The target is the Ig-like domain of human alpha-protein kinase 3.

Target sequence: PQVIRKIRVEQFPDASGSLKLWCQFFNILSDSVLTWAKDQRPVGEVGRSAGDEGPAALAIVQASPVDCGVYRCTIHNEHGSASTDFCLS

Starting nanobody, numbered sequentially rather than by an antibody scheme: QVQLQESGGGLVQAGGSLRLSCAASGTITRVAAMGWYRQAPGKEREFVAAIYARGIADYADSVKGRFTISRDNAKNTVYLQMNSLKPEDTAVYYCAVFIQRGGTLGADDYWGQGTQVTVSS

The two are predicted to dock like this:
Amino acid sequence: PQVIRKIRVEQFPDASGSLKLWCQFFNILSDSVLTWAKDQRPVGEVGRSAGDEGPAALAIVQASPVDCGVYRCTIHNEHGSASTDFCLS
Amino acid sequence: QVQLQESGGGLVQAGGSLRLSCAASGTITRVAAMGWYRQAPGKEREFVAAIYARGIADYADSVKGRFTISRDNAKNTVYLQMNSLKPEDTAVYYCAVFIQRGGTLGADDYWGQGTQVTVSS
Repeated sequence: PQVIRKIRVEQFPDASGSLKLWCQFFNILSDSVLTWAKDQRPVGEVGRSAGDEGPAALAIVQASPVDCGVYRCTIHNEHGSASTDFCLS
Repeated sequence: QVQLQESGGGLVQAGGSLRLSCAASGTITRVAAMGWYRQAPGKEREFVAAIYARGIADYADSVKGRFTISRDNAKNTVYLQMNSLKPEDTAVYYCAVFIQRGGTLGADDYWGQGTQVTVSS
């Protein structure tokens, strides 16, 4: 698999202060696992079917200074892995 | 509530091997990952290895190829097989469990009390 879009951050359209980190992978030839980590601490895991090349997203509810850190999203399958990092400050 | 009990630490000669175990008890649902972290004297706690619920393992560069993380889902136990140990591996090793709160939001982390690993030259 390959990173087609590196992690980027968007604000939710409401006034909640919540953030959405998202990225996108391409060439997903087999069933895969997406992992999210913050500062090398796991924060989430989700399965991804072969061919599902839609966005991978992480929501941060009411973001605050404690949410700063290096976020990494990785996709892994039998054909390899790909990851992208983002430093949220 | 999650309680973690590490075991398997000790003193070993450089080049030797140790196997750490960590048993988790309590309410073990929606586990995102289990892992090992270590803290050497005068240093900050650092990542060693983690194994995700679906079996993906991740390692710090400094231990890749020498350490192997595995888990026994029936016993809610994670293991760290440490081979080719070096004096630089000397540290207190902590087990951690990361419980996903739901969806893509963060996780609650639970930590053991640590087990000492000492590698003599």

Every structure and binding outcome here is a computed prediction, with no measured affinity behind it.

## G55E

The binder's G55, in CDR2, just grazes the target's E45. What would you expect G55E to do to binding, if anything?

It is predicted to weaken it. The variant finds no reliable pose, perhaps because one acid now sits near another, or because the loop needs glycine's flexibility. The starting design remains the baseline.

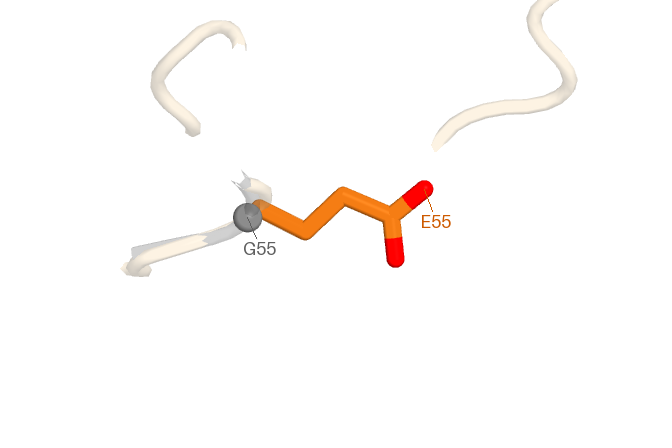
G55E, with no target residue near enough to draw; close-ups show old side chains in gray, new ones in orange and target residues in blue. The close-ups each come from a single predicted structure, whose polar contacts are dashed; the text follows the consensus of the predictions, so the two can differ.

## R54P/F98W/G106P

The binder's R54 lies against the target's V33 and E45 through G47, holding E45 by a salt bridge and a backbone hydrogen bond. In CDR3, F98 covers the target's R41 and P42, and G106 brushes its V43. Would R54P/F98W/G106P be a gain or a loss?

A predicted loss, so the baseline stands. No convincing complex forms. Proline cannot make the salt bridge, but any of the three replacements could be responsible.

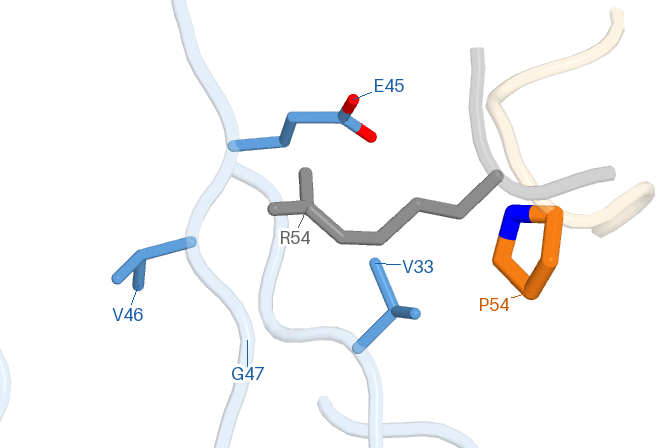
R54P beside the target's V33, E45, V46 and G47.

## T104S

T104, in the binder's CDR3, rests on the target's L58. Would the T104S variant lose its grip?

No, the modelled grip stays about the same, and the baseline is unchanged. Serine makes no lasting contact, while the binder's L105 picks up the target's L58 and releases V61. Threonine's methyl group seems dispensable.

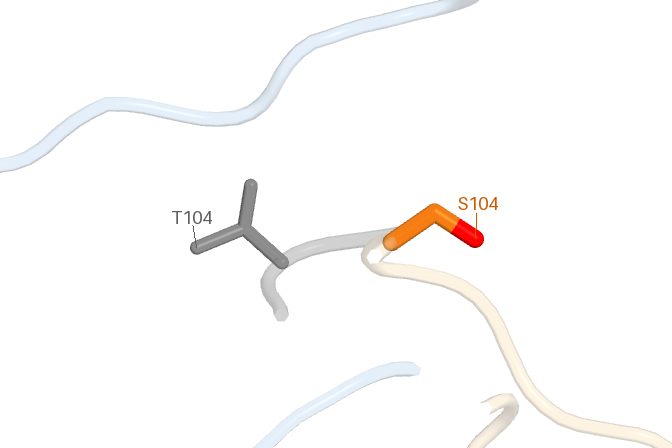
T104S, with the old binder overlaid on the new pose and no target residue near enough to draw.

## Q100P

The binder's Q100, also in CDR3, skims the target's V43, G44 and E45. Weaker or stronger with Q100P?

Much stronger, by prediction, and this becomes the baseline. Proline itself has no steady target contact, but the binder's A50 now meets the target's P42, and I56 reaches T35. Proline restricts the backbone, so it may hold CDR3 in a shape that helps the other loops settle.

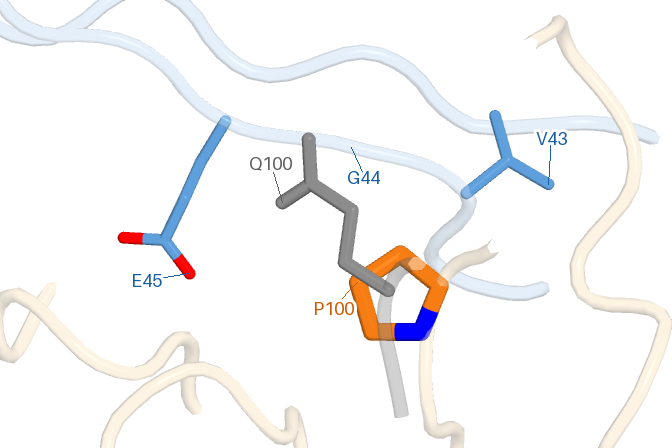
Q100P near the target's V43, G44 and E45.

## G106Q

The binder's G106 has no side chain and only brushes the target's V43. Does G106Q compromise binding?

It doesn't; predicted binding strengthens greatly, and the baseline now carries Q100P/G106Q. Glutamine lies against the target's I60 and hydrogen-bonds to D67 and the backbone of V61. The binder's L105 gains the target's L21 and W36, and its G103 forms a backbone hydrogen bond with A59. A long side chain with an amide tip probably anchors this whole stretch of loop.

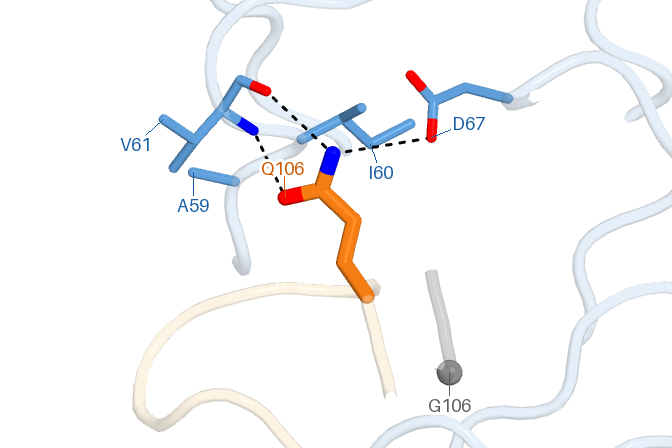
G106Q among the target's A59, I60, V61 and D67, with the old binder overlaid on the new pose.

## F98S/T104G/Q106Y

The binder's F98 covers the target's R41 and P42, T104 lightly touches the area around L58, and Q106 bonds to V61 and D67. What would you expect of F98S/T104G/Q106Y?

Much weaker predicted binding, so it is set aside. S98 hardly reaches its partners, G104 drifts toward the target's G44 and E45, and Y106 pairs with the backbone of V43. Losing both the aromatic cover and the glutamine anchor is a likely cause, though their shares cannot be separated.

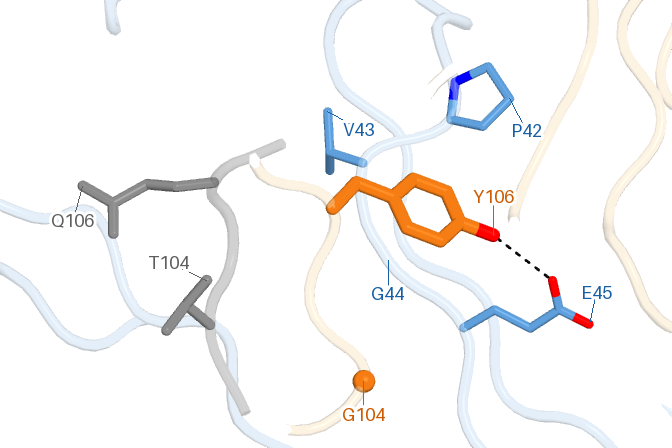
Q106Y and T104G near the target's P42 through E45, with the old binder overlaid on the new pose.

## L105A

The binder's L105 nestles among the target's L21, W36, V43, L58, I60 and Y71, and its backbone bonds to A59. Would L105A be a gain or a loss?

Neither, in the prediction, and the baseline keeps leucine. Alanine retains only L58 and the backbone bond, while the binder's T104 and Q106 settle against the target's A59 and V61. Perhaps backbone placement matters more here than filling the hydrophobic patch.

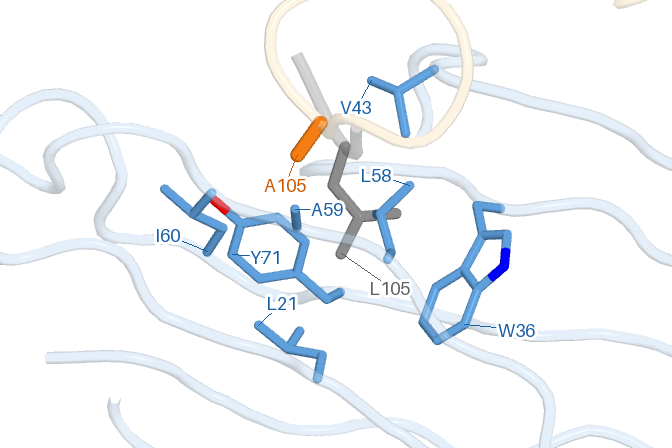
L105A facing the target's L21, W36, V43, L58, A59, I60 and Y71.

## I56G

I56, in the binder's CDR2, sits on the target's V33, T35 and H76. Would the I56G variant lose its grip?

Yes, the computed grip loosens sharply, and the variant is dropped. No dependable pose remains. Glycine removes the hydrophobic side chain and frees the backbone, and either could unseat CDR2.

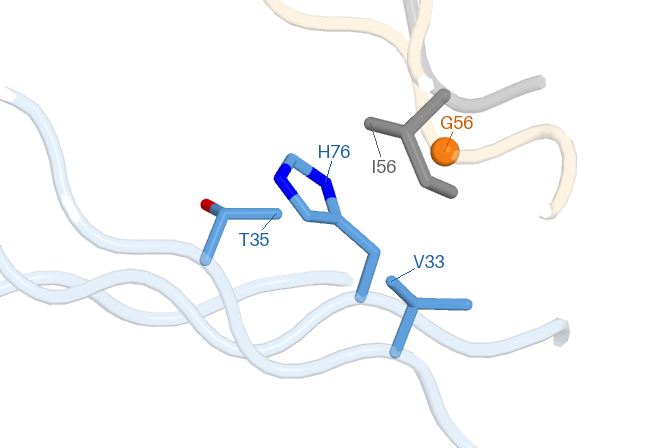
I56G opposite the target's V33, T35 and H76.

## G103D

The binder's G103 shares a backbone hydrogen bond with the target's A59. Weaker or stronger with G103D?

Neither, as modelled, so the baseline holds. Aspartate loses the bond and only grazes the target's L58 and A59. That bond appears to be optional.

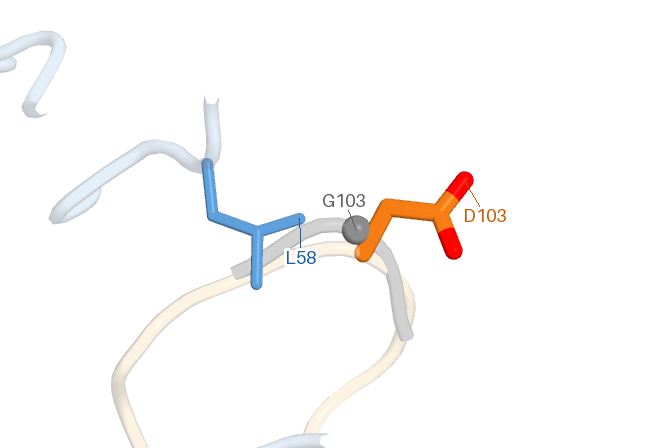
G103D beside the target's L58.

## V31H/F98Y/Q106I

The binder's V31, in CDR1, has no regular partner; F98 covers the target's R41 and P42, and Q106 bonds to V61 and D67. Does V31H/F98Y/Q106I compromise binding?

Yes, severely in the prediction, and it is not kept. H31 skims the target's E45 and Y98 keeps both partners, but I106 merely brushes V43. The binder's Y37 also loses its hydrogen bond to the target's Q40. Isoleucine's lack of a polar tip is a plausible cause, though not an isolated one.

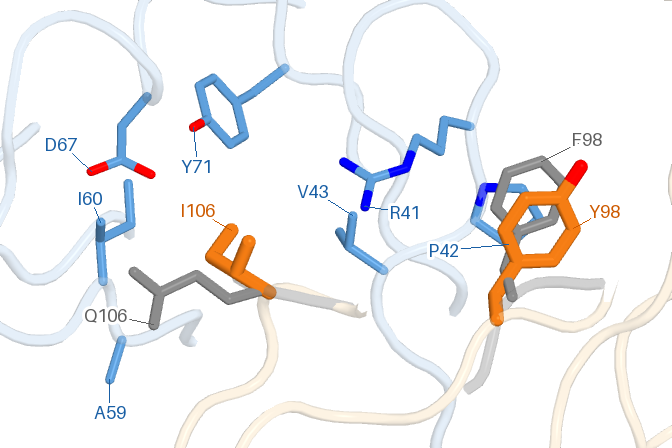
Q106I and F98Y with the target's R41, P42, V43, A59, I60, D67 and Y71.

## R54L/L105W/Q106F

The binder's R54 forms a salt bridge with the target's E45, L105 fills the patch around W36, and Q106 bonds to V61 and D67. What would you expect R54L/L105W/Q106F to do?

It is predicted to weaken binding greatly, leaving the baseline in place. L54 keeps a backbone bond to E45 but has no charge, W105 reaches only the target's L58, and F106 pairs with the backbone of V43. Two large rings may displace the loop, on top of the lost polar contacts.

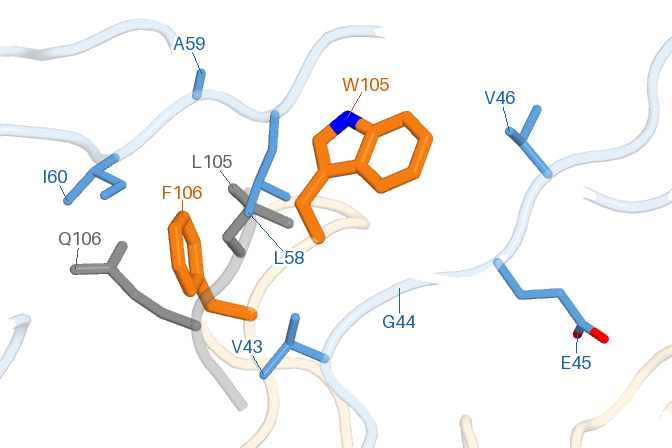
L105W and Q106F near the target's V43 through V46 and L58 through I60, with the old binder overlaid on the new pose.

## R54L/T104I/D109P

The binder's R54 and D109 form salt bridges with the target's E45 and R41, respectively, while T104 makes only glancing contacts. Would R54L/T104I/D109P be a gain or a loss?

A large predicted loss, and it goes no further. Both bridges vanish, I104 just grazes the target's A59, and the binder's L105 leaves L21 and W36. The charge pairs probably matter, although neither is tested alone.

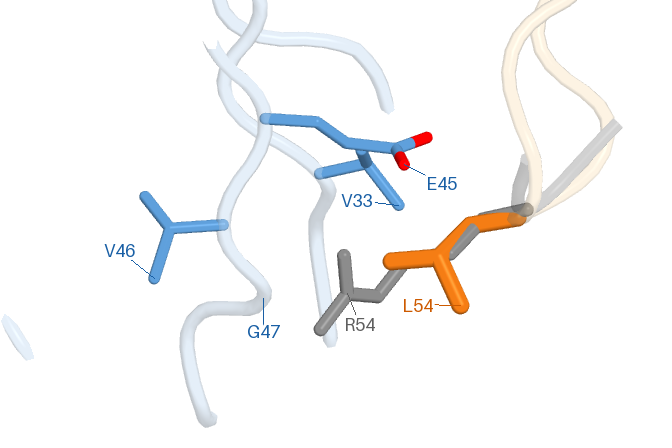
R54L beside the target's V33, E45, V46 and G47.

## A107L

A107, in the binder's CDR3, rests against the target's V43. Would the A107L variant lose its grip?

Yes, the modelled grip loosens a great deal, so alanine stays. Leucine still meets V43, but the binder's Y37, G103 and L105 lose contacts with the target's R41, A59 and L21, respectively. The extra bulk seems to push its neighbors out of place.

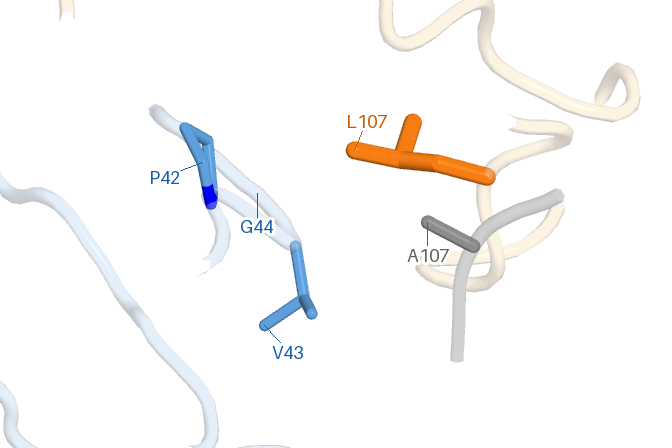
A107L next to the target's P42, V43 and G44.

## I56Y

The binder's I56 spans the target's V33, T35 and H76. Weaker or stronger with I56Y?

Much weaker, by prediction, and the baseline keeps isoleucine. Tyrosine retains V33 and H76 but loses T35. Since glycine also fares badly, this site seems to need a particular shape, which a compact, branched side chain supplies.

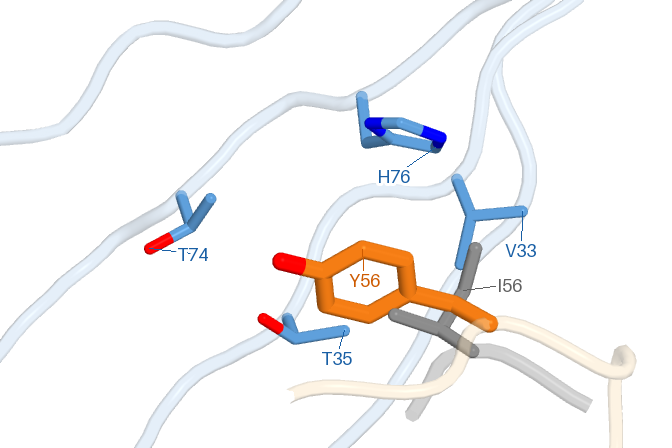
I56Y with the target's V33, T35, T74 and H76.

## A33L/G103R/D109E

The binder's A33, in CDR1, touches the target's P42; G103 bonds to the backbone of A59, and D109 pairs with R41. Does A33L/G103R/D109E compromise binding?

It doesn't; predicted binding strengthens, and all three replacements join the baseline. L33 extends across the target's P42, V43 and G44, E109 preserves the salt bridge, and R103 only skims L58 and A59. Leucine's wider coverage is a plausible explanation, but no variant isolates it.

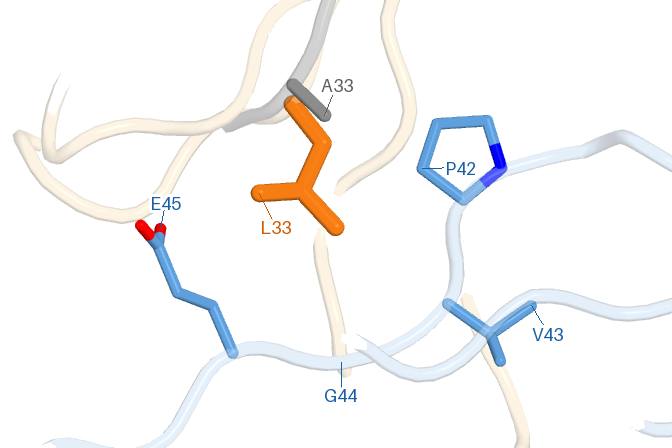
A33L against the target's P42, V43, G44 and E45.

## T104Y/L105M/Q106S

The binder's T104 makes light contacts, L105 fills the patch around the target's W36, and Q106 bonds to V61 and D67. What would you expect of T104Y/L105M/Q106S?

Far weaker computed binding, so the baseline stands. Y104 gains the target's V61 and M105 keeps most of leucine's partners, but S106 only brushes V43. Serine is polar yet probably too short to stand in for glutamine, though the other replacements may contribute.

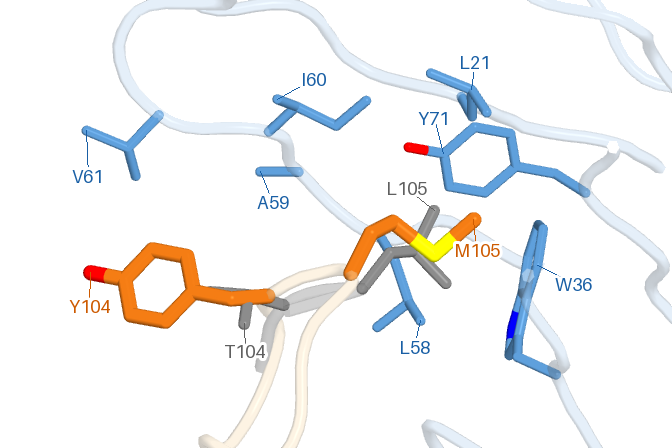
L105M and T104Y with the target's L21, W36, L58 through V61 and Y71.

## P100I

The binder's P100 has only slight contact with the target's V43 and G44. Would P100I be a gain or a loss?

A large predicted loss, and proline stays. The variant has no trustworthy pose. With glutamine and isoleucine both well behind, proline's value likely lies in shaping the backbone.

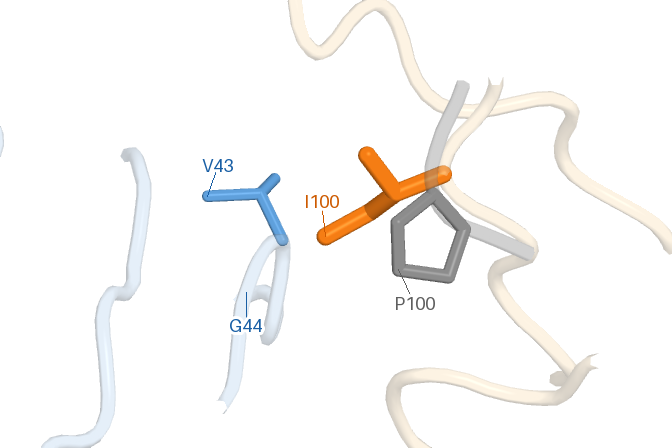
P100I near the target's V43 and G44, with the variant overlaid on the earlier pose.

## F98L

The binder's F98 lies over the target's R41 and P42. Would the F98L variant lose its grip?

Yes, the predicted grip loosens markedly, so phenylalanine stays. No credible pose emerges. Leucine is hydrophobic too, but presumably lacks the broad, flat face that suits arginine and proline.

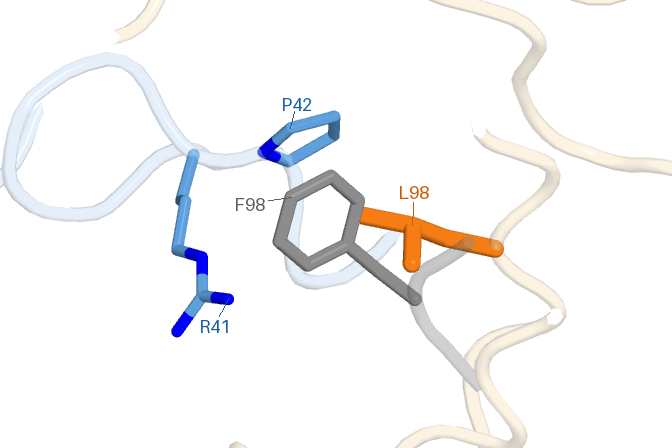
F98L beside the target's R41 and P42.

## L33V/I56T/T104G

The binder's L33 covers the target's P42 through G44, I56 sits on its V33, T35 and H76, and T104 makes passing contacts. Weaker or stronger with L33V/I56T/T104G?

Much weaker, as modelled, and it is discarded. The complex cannot be placed with confidence. Shrinking two hydrophobic contacts while loosening CDR3 could explain this, but the effects cannot be separated.

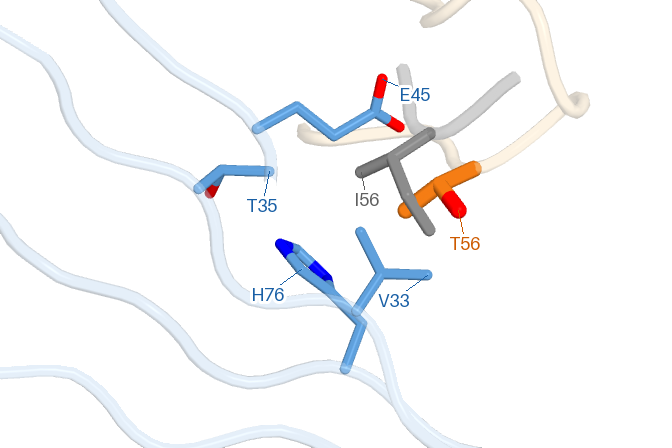
I56T with the target's V33, T35, E45 and H76.

## What this target wants

The best design carries A33L/Q100P/G103R/G106Q/D109E. It has a confidently modelled interface and is predicted to bind far better than the starting nanobody.

Final sequence: QVQLQESGGGLVQAGGSLRLSCAASGTITRVALMGWYRQAPGKEREFVAAIYARGIADYADSVKGRFTISRDNAKNTVYLQMNSLKPEDTAVYYCAVFIPRGRTLQADEYWGQGTQVTVSS

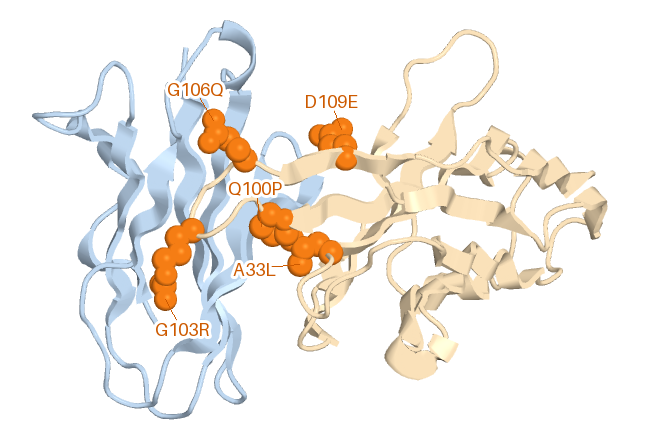
The final complex, with the target in pale blue, the binder in pale orange and side chains that differ from the start as orange spheres.

The predictions favor a CDR3 shaped by proline at binder position 100 and anchored by glutamine at 106, which reaches the target's I60, V61 and D67. They also favor phenylalanine at 98 over the target's R41 and P42, isoleucine at 56 against its V33, T35 and H76, and a small residue at 107.

With support only from combined replacements, they favor leucine at binder position 33, arginine at 54 facing the target's E45, and an acid at 109 facing its R41. Positions 103, 104 and 105 each tolerate the single replacement tried there, even though L105 looks so well embedded.

The predictions argue against glutamate at binder position 55, glycine or tyrosine at 56, leucine at 98 or 107, and giving up the proline at 100. Every variant that replaces the glutamine at 106 also fares much worse, though always alongside other changes.